A binder for this site must cover nonpolar patches while accommodating the polar and charged groups that lie between them. The target is a Pseudomonadota protein containing a putative pyridoxamine 5'-phosphate oxidase domain, and the binder is a 64-residue miniprotein that meets it mainly through one helix. All structures and binding outcomes here are computer predictions, with none measured by experiment.

Target sequence: MHSPVPLEPALAAFITSRLSIQVAASDGHGLASLVRAVGCRVSADRCRVTVLVSRSQAAPVLAGVAANGMLAAVFNEPESHRTVQLKGRDACVEVATAEDEAALVPYAADFSGRLAVFRVPEAYVRTLVSCAPGDLVAISFTPSEAYGQTPGPRAGMRLEGGQP

Starting binder, the initial working design: MKITLYYEDGKWKIKVEDDEGSRIYEFDNEFIAQDVYERLVVIVFLDDNKYDLEEIKDYINRIL

Co-folded model of the target and the binder:
């Protein structure tokens, strides 16, 4: 078992800055399943990442995580296209906290504001990231790989914990 | 497999390339193009098995 390497502080700050987040998991057969996440937090020691998803929308992803613990997450800043991807091999499903539920409100507001550059209506964005009370679930993992995926010549480059 | 998001001739485009060739997809809406790019990147880099261009085409057709 390899010891976890903490995320660099700048990377941890980036992925928790209320970005566009896509999460994928696979049972090893066919195409991976996807769900949009509606929140992200990082542990105090920066060794664990937690993404928040709608249980009702995430069923195939949750099944994949339960089967093999493999997960990828992409974090995208809409106004800059800056994109980072993390992978984990120890992902597990956890109960969302009261703080996670409370954070949905500022997440929706901030993300909607960021999408204004695309002229996307606020009501559409709020529907896109909506999550009913009690439908929120957490997935936590240790990042084992990190990649810069900002479009351009460095897309796909492995990160050493820094920013792309 | 390589996936590129870029702007050209008034449209956002995604180019998907492998050893056999490439395909280009065009989008009028920047958010949709970025959403598709995010989805493609996350699945391609998750799976140890390499997807081919036909599987990616089928996936994009499902999410349109």
């Amino acid at each position: 078992m390899h010891s976890p390497v903490p995320l660099e502080p700048a990377l941890a700050a980036f992925i928790t800055s209320r970005l566009s987040i896509q999460v994928a998991a696979s049972d090893g057969h066919g195409l991976a399943s996807l769900v949009r996440a509606v929140g992200c937090r990082v542990s105090a020691d920066r060794c664990r990442v937690t993404v928040l998803v709608s249980r009702s929308q995430a069923a195939p992803v949750l099944a994949g995580v339960a089967a093999n613990g493999m997960l990828a997450a992409v974090f995208n800043e809409p106004e800059s296209h800056r994109t980072v991807q993390l992978k984990g091999r120890d992902a597990c499903v956890e109960v969302a906290t009261a703080e996670d539920e409370a954070a949905l409100v500022p997440y929706a507001a901030d993300f909607s504001g960021r999408l204004a550059v695309f002229r996307v209506p606020e009501a559409y964005v709020r529907t896109l990231v909506s999550c009913a009370p009690g439908d929120l679930v957490a997935i936590s993992f240790t990042p084992s790989e990190a990649y810069g995926q900002t479009p351009g010549p460095r897309a796909g480059m492995r990160l050493e914990g820094g920013q792309p | 497999m390589k996936i590129t998001l870029y702007y050209e001739d008034g449209k956002w485009k995604i180019k998907v390339e492998d050893d056999e060739g490439s395909r280009i997809y065009e989008f009028d809406n920047e958010f949709i193009a970025q959403d598709v790019y995010e989805r493609l990147v996350v699945i391609v880099f998750l799976d140890d098995n390499k997807y081919d261009l036909e599987e990616i085409k089928d996936y994009i057709n499902r999410i349109l």

The first variant changes the binder's phenylalanine 45 to tyrosine, leucine 46 to phenylalanine and glutamate 55 to isoleucine. Predicted affinity holds about level, so none is kept. The binder shifts: position 45 leaves target Gln85, Gln149 and Gly156 to hydrogen-bond with Ser26 and the Leu31 backbone. Contacts gained at target Phe118 may offset those lost at His81 and Pro151.

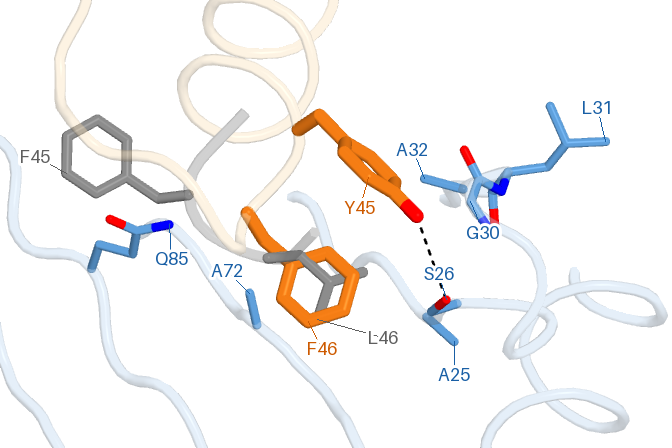
Leucine 46 to phenylalanine and phenylalanine 45 to tyrosine, with old side chains gray, new ones orange, and target residues including Ser26, Leu31 and Gln85 blue. Each close-up shows one of several predicted models, with close polar atoms joined by dashes; the text counts only contacts that most of the models share.

Next come phenylalanine 31 to tryptophan, arginine 39 to methionine and leucine 46 to phenylalanine. Predicted binding is stronger, and this becomes the working design. Trp31 retains target Leu115, Phe118 and Val120, and trades Leu128 for Ser20, Pro78 and Phe111. Met39 lays an uncharged chain against target Leu34 and Gln22, while Phe46 adds target Ala32. Better nonpolar coverage is a plausible cause, though no single replacement can take the credit.

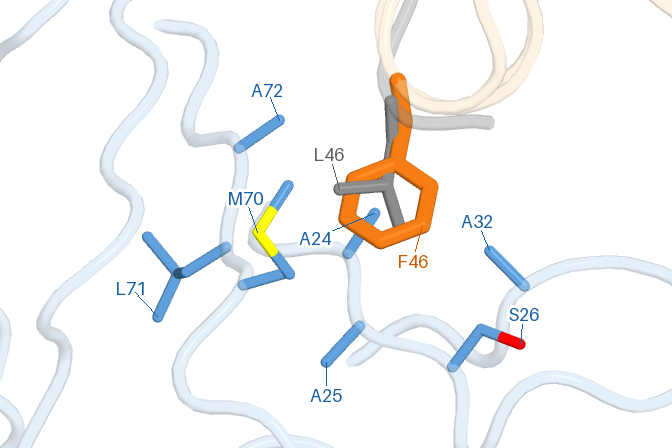
Leucine 46 to phenylalanine, with target Ala24, Ala32, Met70 and Ala72.

With tryptophan 31 to glutamine, aspartate 35 to leucine and phenylalanine 45 to leucine, predicted affinity falls sharply. No reliable complex emerges, so only the old contacts offer an explanation. The variant removes both the ring lying against target Phe111 and Phe118 and the carboxylate paired with target Arg36, and either loss could matter.

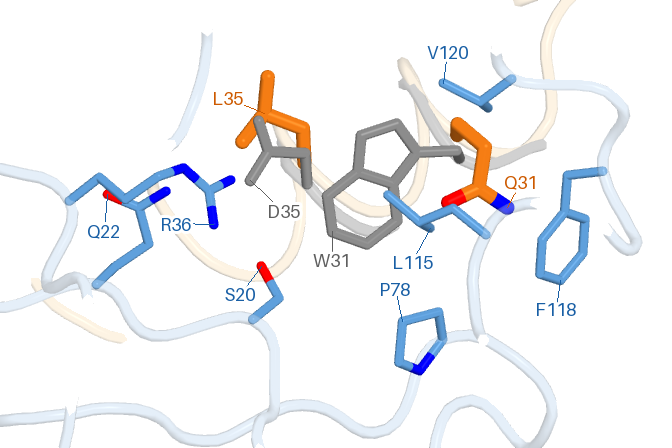
Tryptophan 31 to glutamine and aspartate 35 to leucine, with target Gln22, Arg36 and Phe118.

Changing leucine 5 to phenylalanine leaves the prediction essentially unchanged, and leucine stays. From the binder's first strand, the ring reaches target His81 as well as Pro151, but binder Gln34 loses its hydrogen bond to that histidine. The effects may cancel.

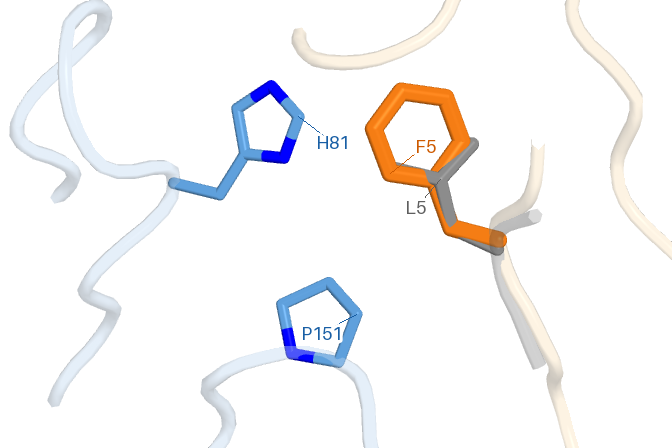
Leucine 5 to phenylalanine, with target His81 and Pro151.

A variant combining tryptophan 31 to tyrosine, valine 42 to isoleucine and phenylalanine 46 to histidine comes out far behind in the prediction. Tyr31 hydrogen-bonds to target Ser20 but misses Phe111, and Ile42 adds target Val23. His46 loses target Ser26, Ala32 and Met70. Its polar imidazole probably suits this alanine-rich surface poorly, although the other replacements may share the cost.

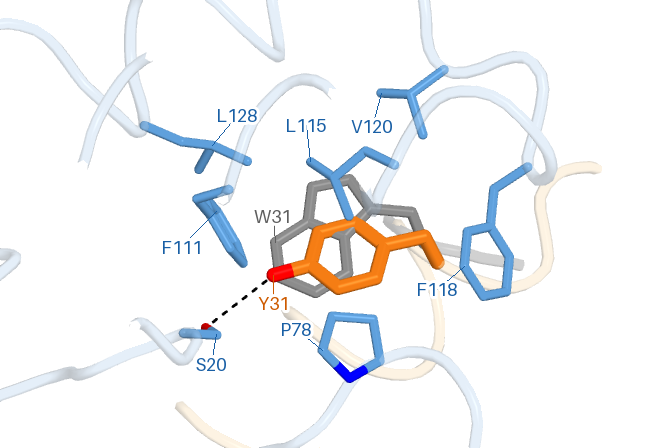
Tryptophan 31 to tyrosine, with target Ser20, Phe111, Leu115 and Phe118.

Returning phenylalanine 46 to leucine raises predicted affinity. The working design now differs from the start only by Trp31 and Met39, so the earlier gain presumably came from one or both of them. Leu46 keeps target Ala24, Ala25, Ser26, Leu71 and Ala72 while giving up Ala32 and Met70. The contacts alone do not explain why touching less should help.

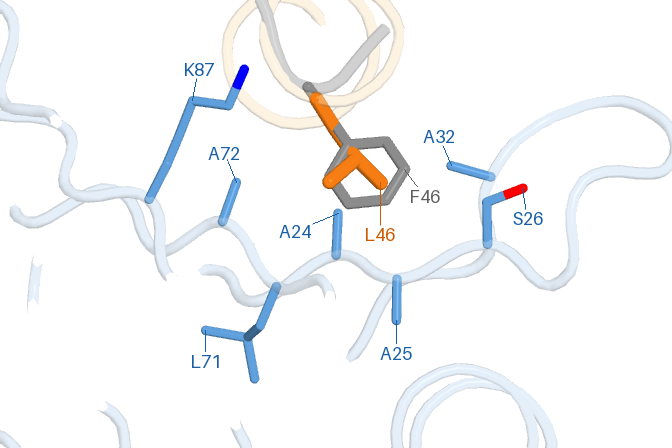
Phenylalanine 46 to leucine, with target Ala24, Ala25, Leu71 and Ala72.

Glutamate 55 to glutamine makes no appreciable difference to predicted binding and is set aside. Either side chain, on the binder's second helix, only grazes target Leu31, so the charge appears to matter little here.

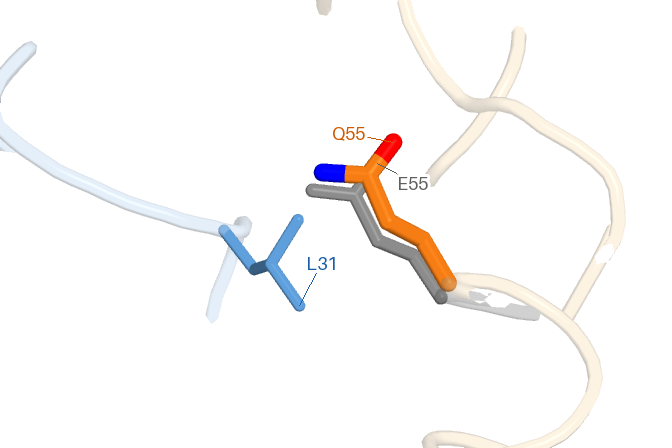
Glutamate 55 to glutamine, with target Leu31.

Glutamate 30 to tyrosine, isoleucine 32 to tyrosine and tyrosine 37 to aspartate together make predicted binding much weaker. The binder cannot be placed with confidence. In the working design, Glu30 hydrogen-bonds to target His81, while Tyr37 rests on target Pro151 and bonds to the Gln149 backbone. A short aspartate is unlikely to fill either role of that tyrosine.

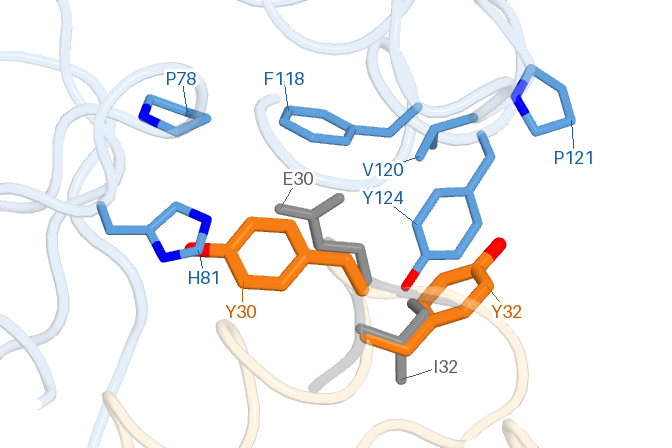
Glutamate 30 to tyrosine and isoleucine 32 to tyrosine, with target His81, Phe118 and Tyr124.

The next variant takes valine 41 to isoleucine, valine 42 to isoleucine and leucine 46 to histidine. Predicted affinity drops steeply. Both isoleucines preserve the valines' contacts, whereas His46 retains only target Ala24 and Ala72. Poorer packing at 46 is a reasonable suspect, but His46 has been paired with Ile42 both times, so their effects cannot be separated.

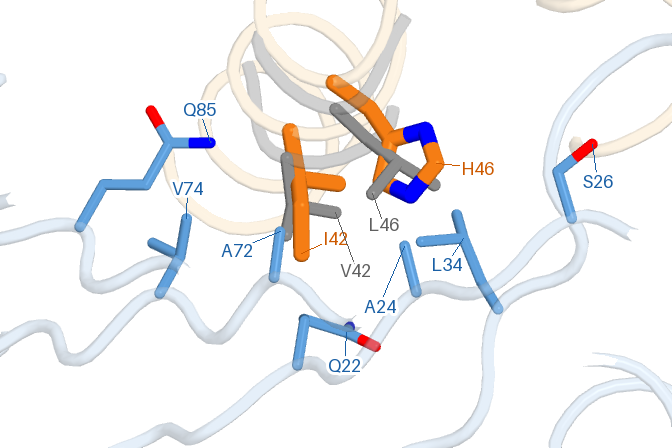
Valine 42 to isoleucine and leucine 46 to histidine, with target Ala24, Ala72 and Val74.

Changing glutamine 34 to tyrosine, tyrosine 37 to histidine and isoleucine 43 to valine puts the design far behind in the prediction. The Gln34 amide, both donor and acceptor, bonds to target Asn76, His81 and the Pro78 backbone, and Tyr34 makes none of these bonds. His37 merely brushes target Gln149 and Pro151, while Val43 still meets target Ala32. Lost hydrogen bonding seems the likeliest cause.

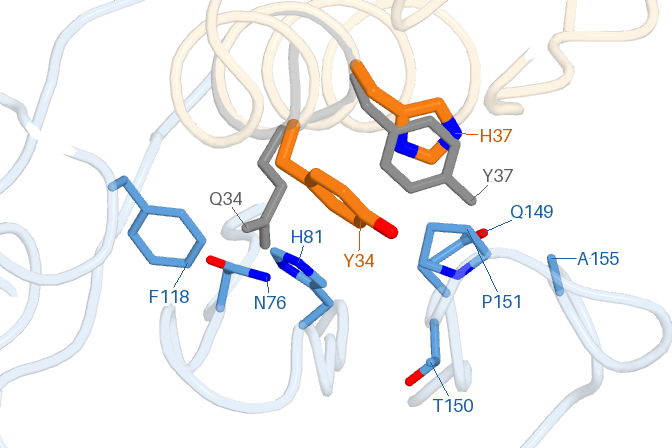
Glutamine 34 to tyrosine and tyrosine 37 to histidine, with target Asn76, His81, Gln149 and Pro151.

On its own, glutamate 30 to valine greatly weakens predicted binding. Valine still touches target Phe118 but cannot hydrogen-bond to His81. Binder Trp12 also leaves that histidine, and binder Asn29 loses its bond to the target Phe118 backbone. The glutamate thus appears to hold neighboring contacts in place along with its own.

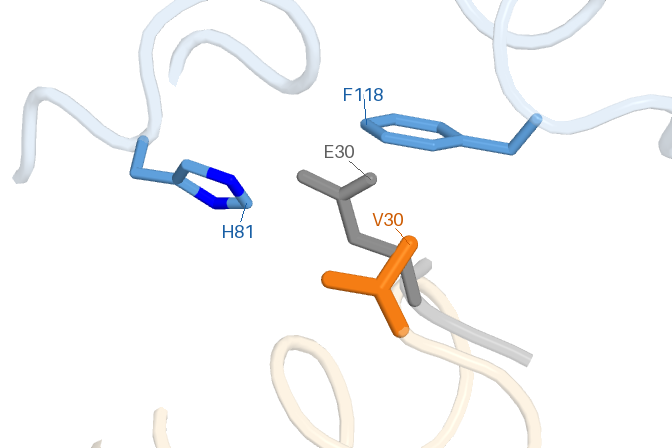
Glutamate 30 to valine, with target His81 and Phe118.

Tryptophan 31 to valine, valine 41 to tyrosine and arginine 62 to leucine are tried together. Predicted affinity falls a long way, and no dependable bound arrangement is found. Valine is probably too small to span the target patch that Trp31 covers, including Phe111, Leu115 and Leu128. Added bulk beside target Gln149 from Tyr41 may also contribute.

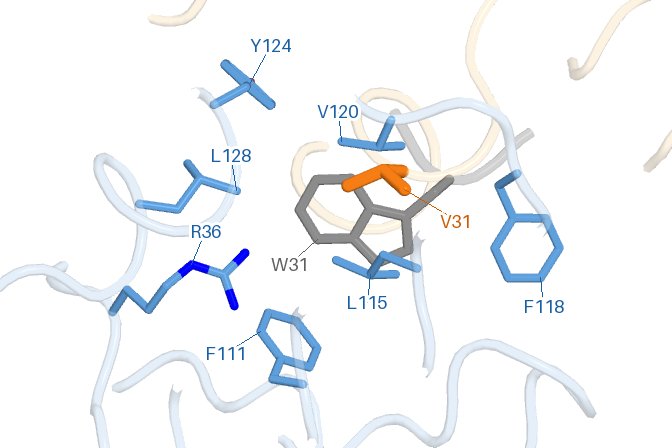
Tryptophan 31 to valine, with target Phe111, Leu115, Phe118 and Leu128.

For aspartate 35 to histidine, glutamate 38 to aspartate and glutamate 55 to glutamine, predicted binding is far weaker. The modelled complex is too uncertain to show new contacts. Histidine lacks the negative charge that paired with target Arg36, and the shorter acid at 38 may no longer reach target Ser20. Gln55, neutral in effect alone, is a less likely cause.

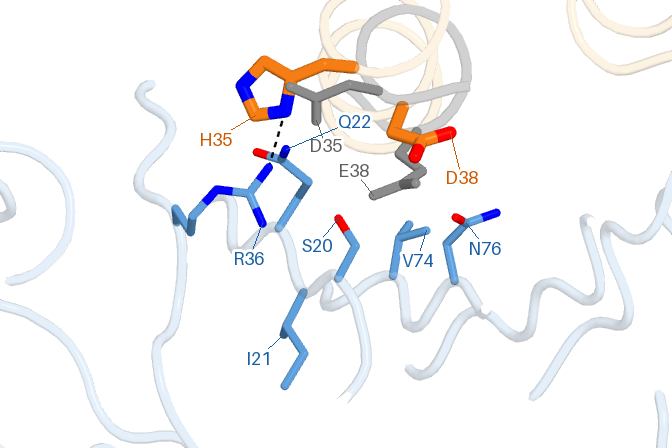
Glutamate 38 to aspartate and aspartate 35 to histidine, with target Ser20, Gln22 and Arg36.

Another variant joins glutamine 34 to leucine, tyrosine 37 to isoleucine and valine 42 to tryptophan in one design. It comes out far behind in the prediction, without a trustworthy placement. The side chains at 34 and 37 can no longer hydrogen-bond, and tryptophan may be too large for the space valine occupies against target Ala24, Ala72 and Val74.

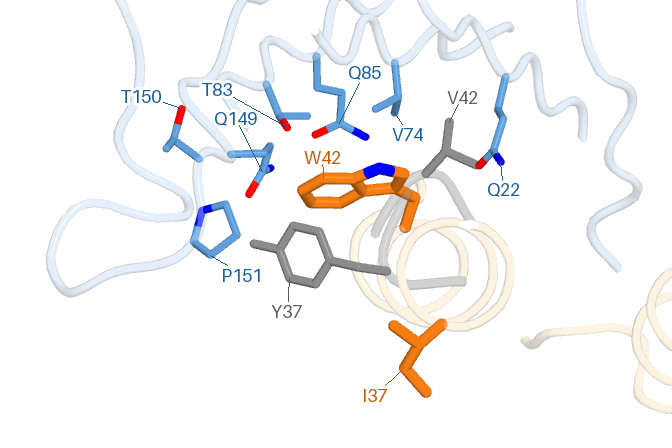
Valine 42 to tryptophan and tyrosine 37 to isoleucine, with target Gln22, Val74, Gln149 and Pro151.

With valine 42 to methionine, tyrosine 51 to glutamine and tyrosine 59 to methionine, predicted affinity falls. Met42 adds target Val23 and Leu34, but Gln51 lacks the tyrosine's bond to the target Ala32 backbone, and Met59 scarcely reaches target Leu34. Binder Gln34 also rearranges its hydrogen bonds. These losses may outweigh the extra packing.

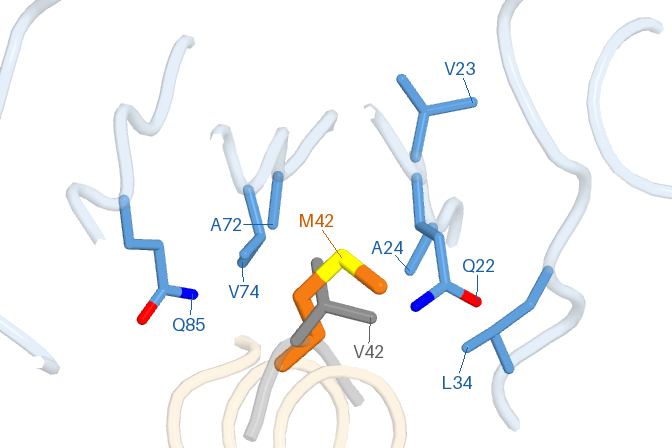
Valine 42 to methionine, with target Val23, Ala24, Leu34 and Val74.

Glutamate 38 to alanine, phenylalanine 45 to lysine and glutamate 55 to glutamine come out ahead in the prediction, and all three enter the working design. Ala38 gives up target Ser20 and Asn76 but keeps Val74, perhaps avoiding the cost of burying a charge. Lys45 exchanges target Gly156 for Gln85 and Tyr147 while preserving its backbone bond to target Lys87. Since Gln55 did little alone, the gain probably lies at 38, 45 or both.

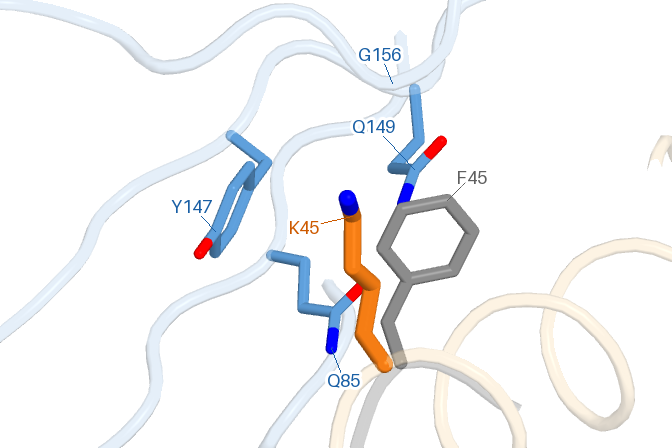
Phenylalanine 45 to lysine, with target Gln85, Tyr147, Gln149 and Gly156.

Changing valine 41 to isoleucine, isoleucine 43 to valine and leucine 46 to phenylalanine leaves predicted affinity about where it was, and the working design stands. Phe46 adds target Ser26 and Ala32, Val43 relinquishes that same alanine, and Ile41 stays on target Gln149. Packing seems simply to be redistributed.

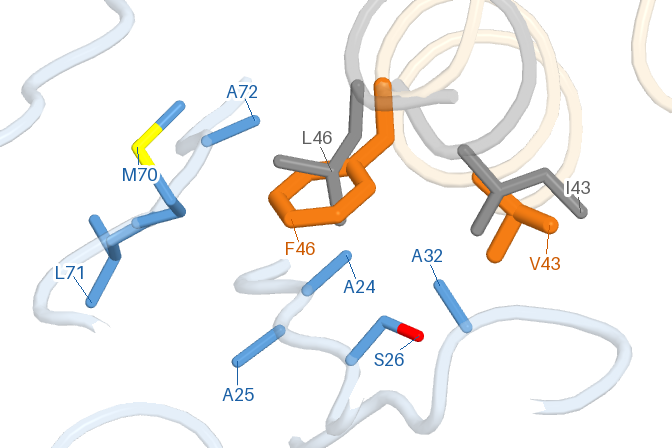
Leucine 46 to phenylalanine and isoleucine 43 to valine, with target Ala24, Ser26, Ala32 and Met70.

The best design overall carries Trp31, Ala38, Met39, Lys45 and Gln55. Its interface is modelled with confidence, and its predicted binding is far stronger than that of the starting binder.

Final sequence: MKITLYYEDGKWKIKVEDDEGSRIYEFDNEWIAQDVYAMLVVIVKLDDNKYDLEQIKDYINRIL

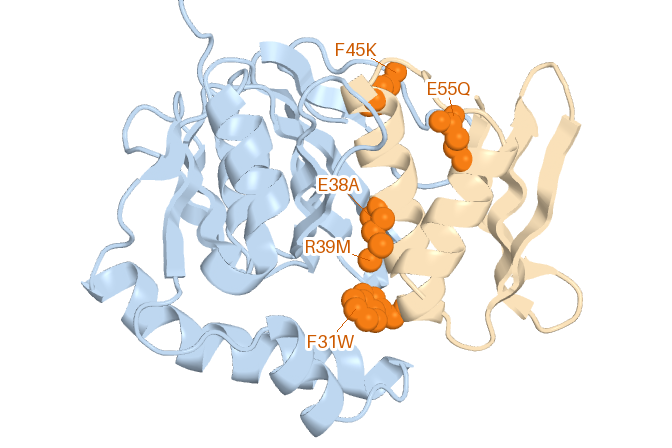
The whole final complex, with the target pale blue, the binder pale orange and side chains that differ from the start as orange spheres.

The predictions favor a binder helix with nonpolar side chains sized to each patch. Position 31 suits a large aromatic, tryptophan, against target Phe111, Leu115 and Phe118. On the target's alanine-rich strands, the favored combination is a compact Val42 with Leu46, although phenylalanine is tolerated at 46. Met39 lies nearby on target Leu34.

Among the polar contacts, binder Glu30 with target His81 has the most direct support. Combined replacements also argue for keeping the Gln34 amide, the Asp35 salt bridge to target Arg36, and the tyrosines at 37, 51 and 59. Alanine at 38 and lysine at 45 are favored as a pair, so not every hydrogen bond needs preserving. Designs predicted to bind more weakly are those that strip the other polar contacts, put a small residue at 31, enlarge 42 or place histidine at 46, though most of these changes were only tested alongside others.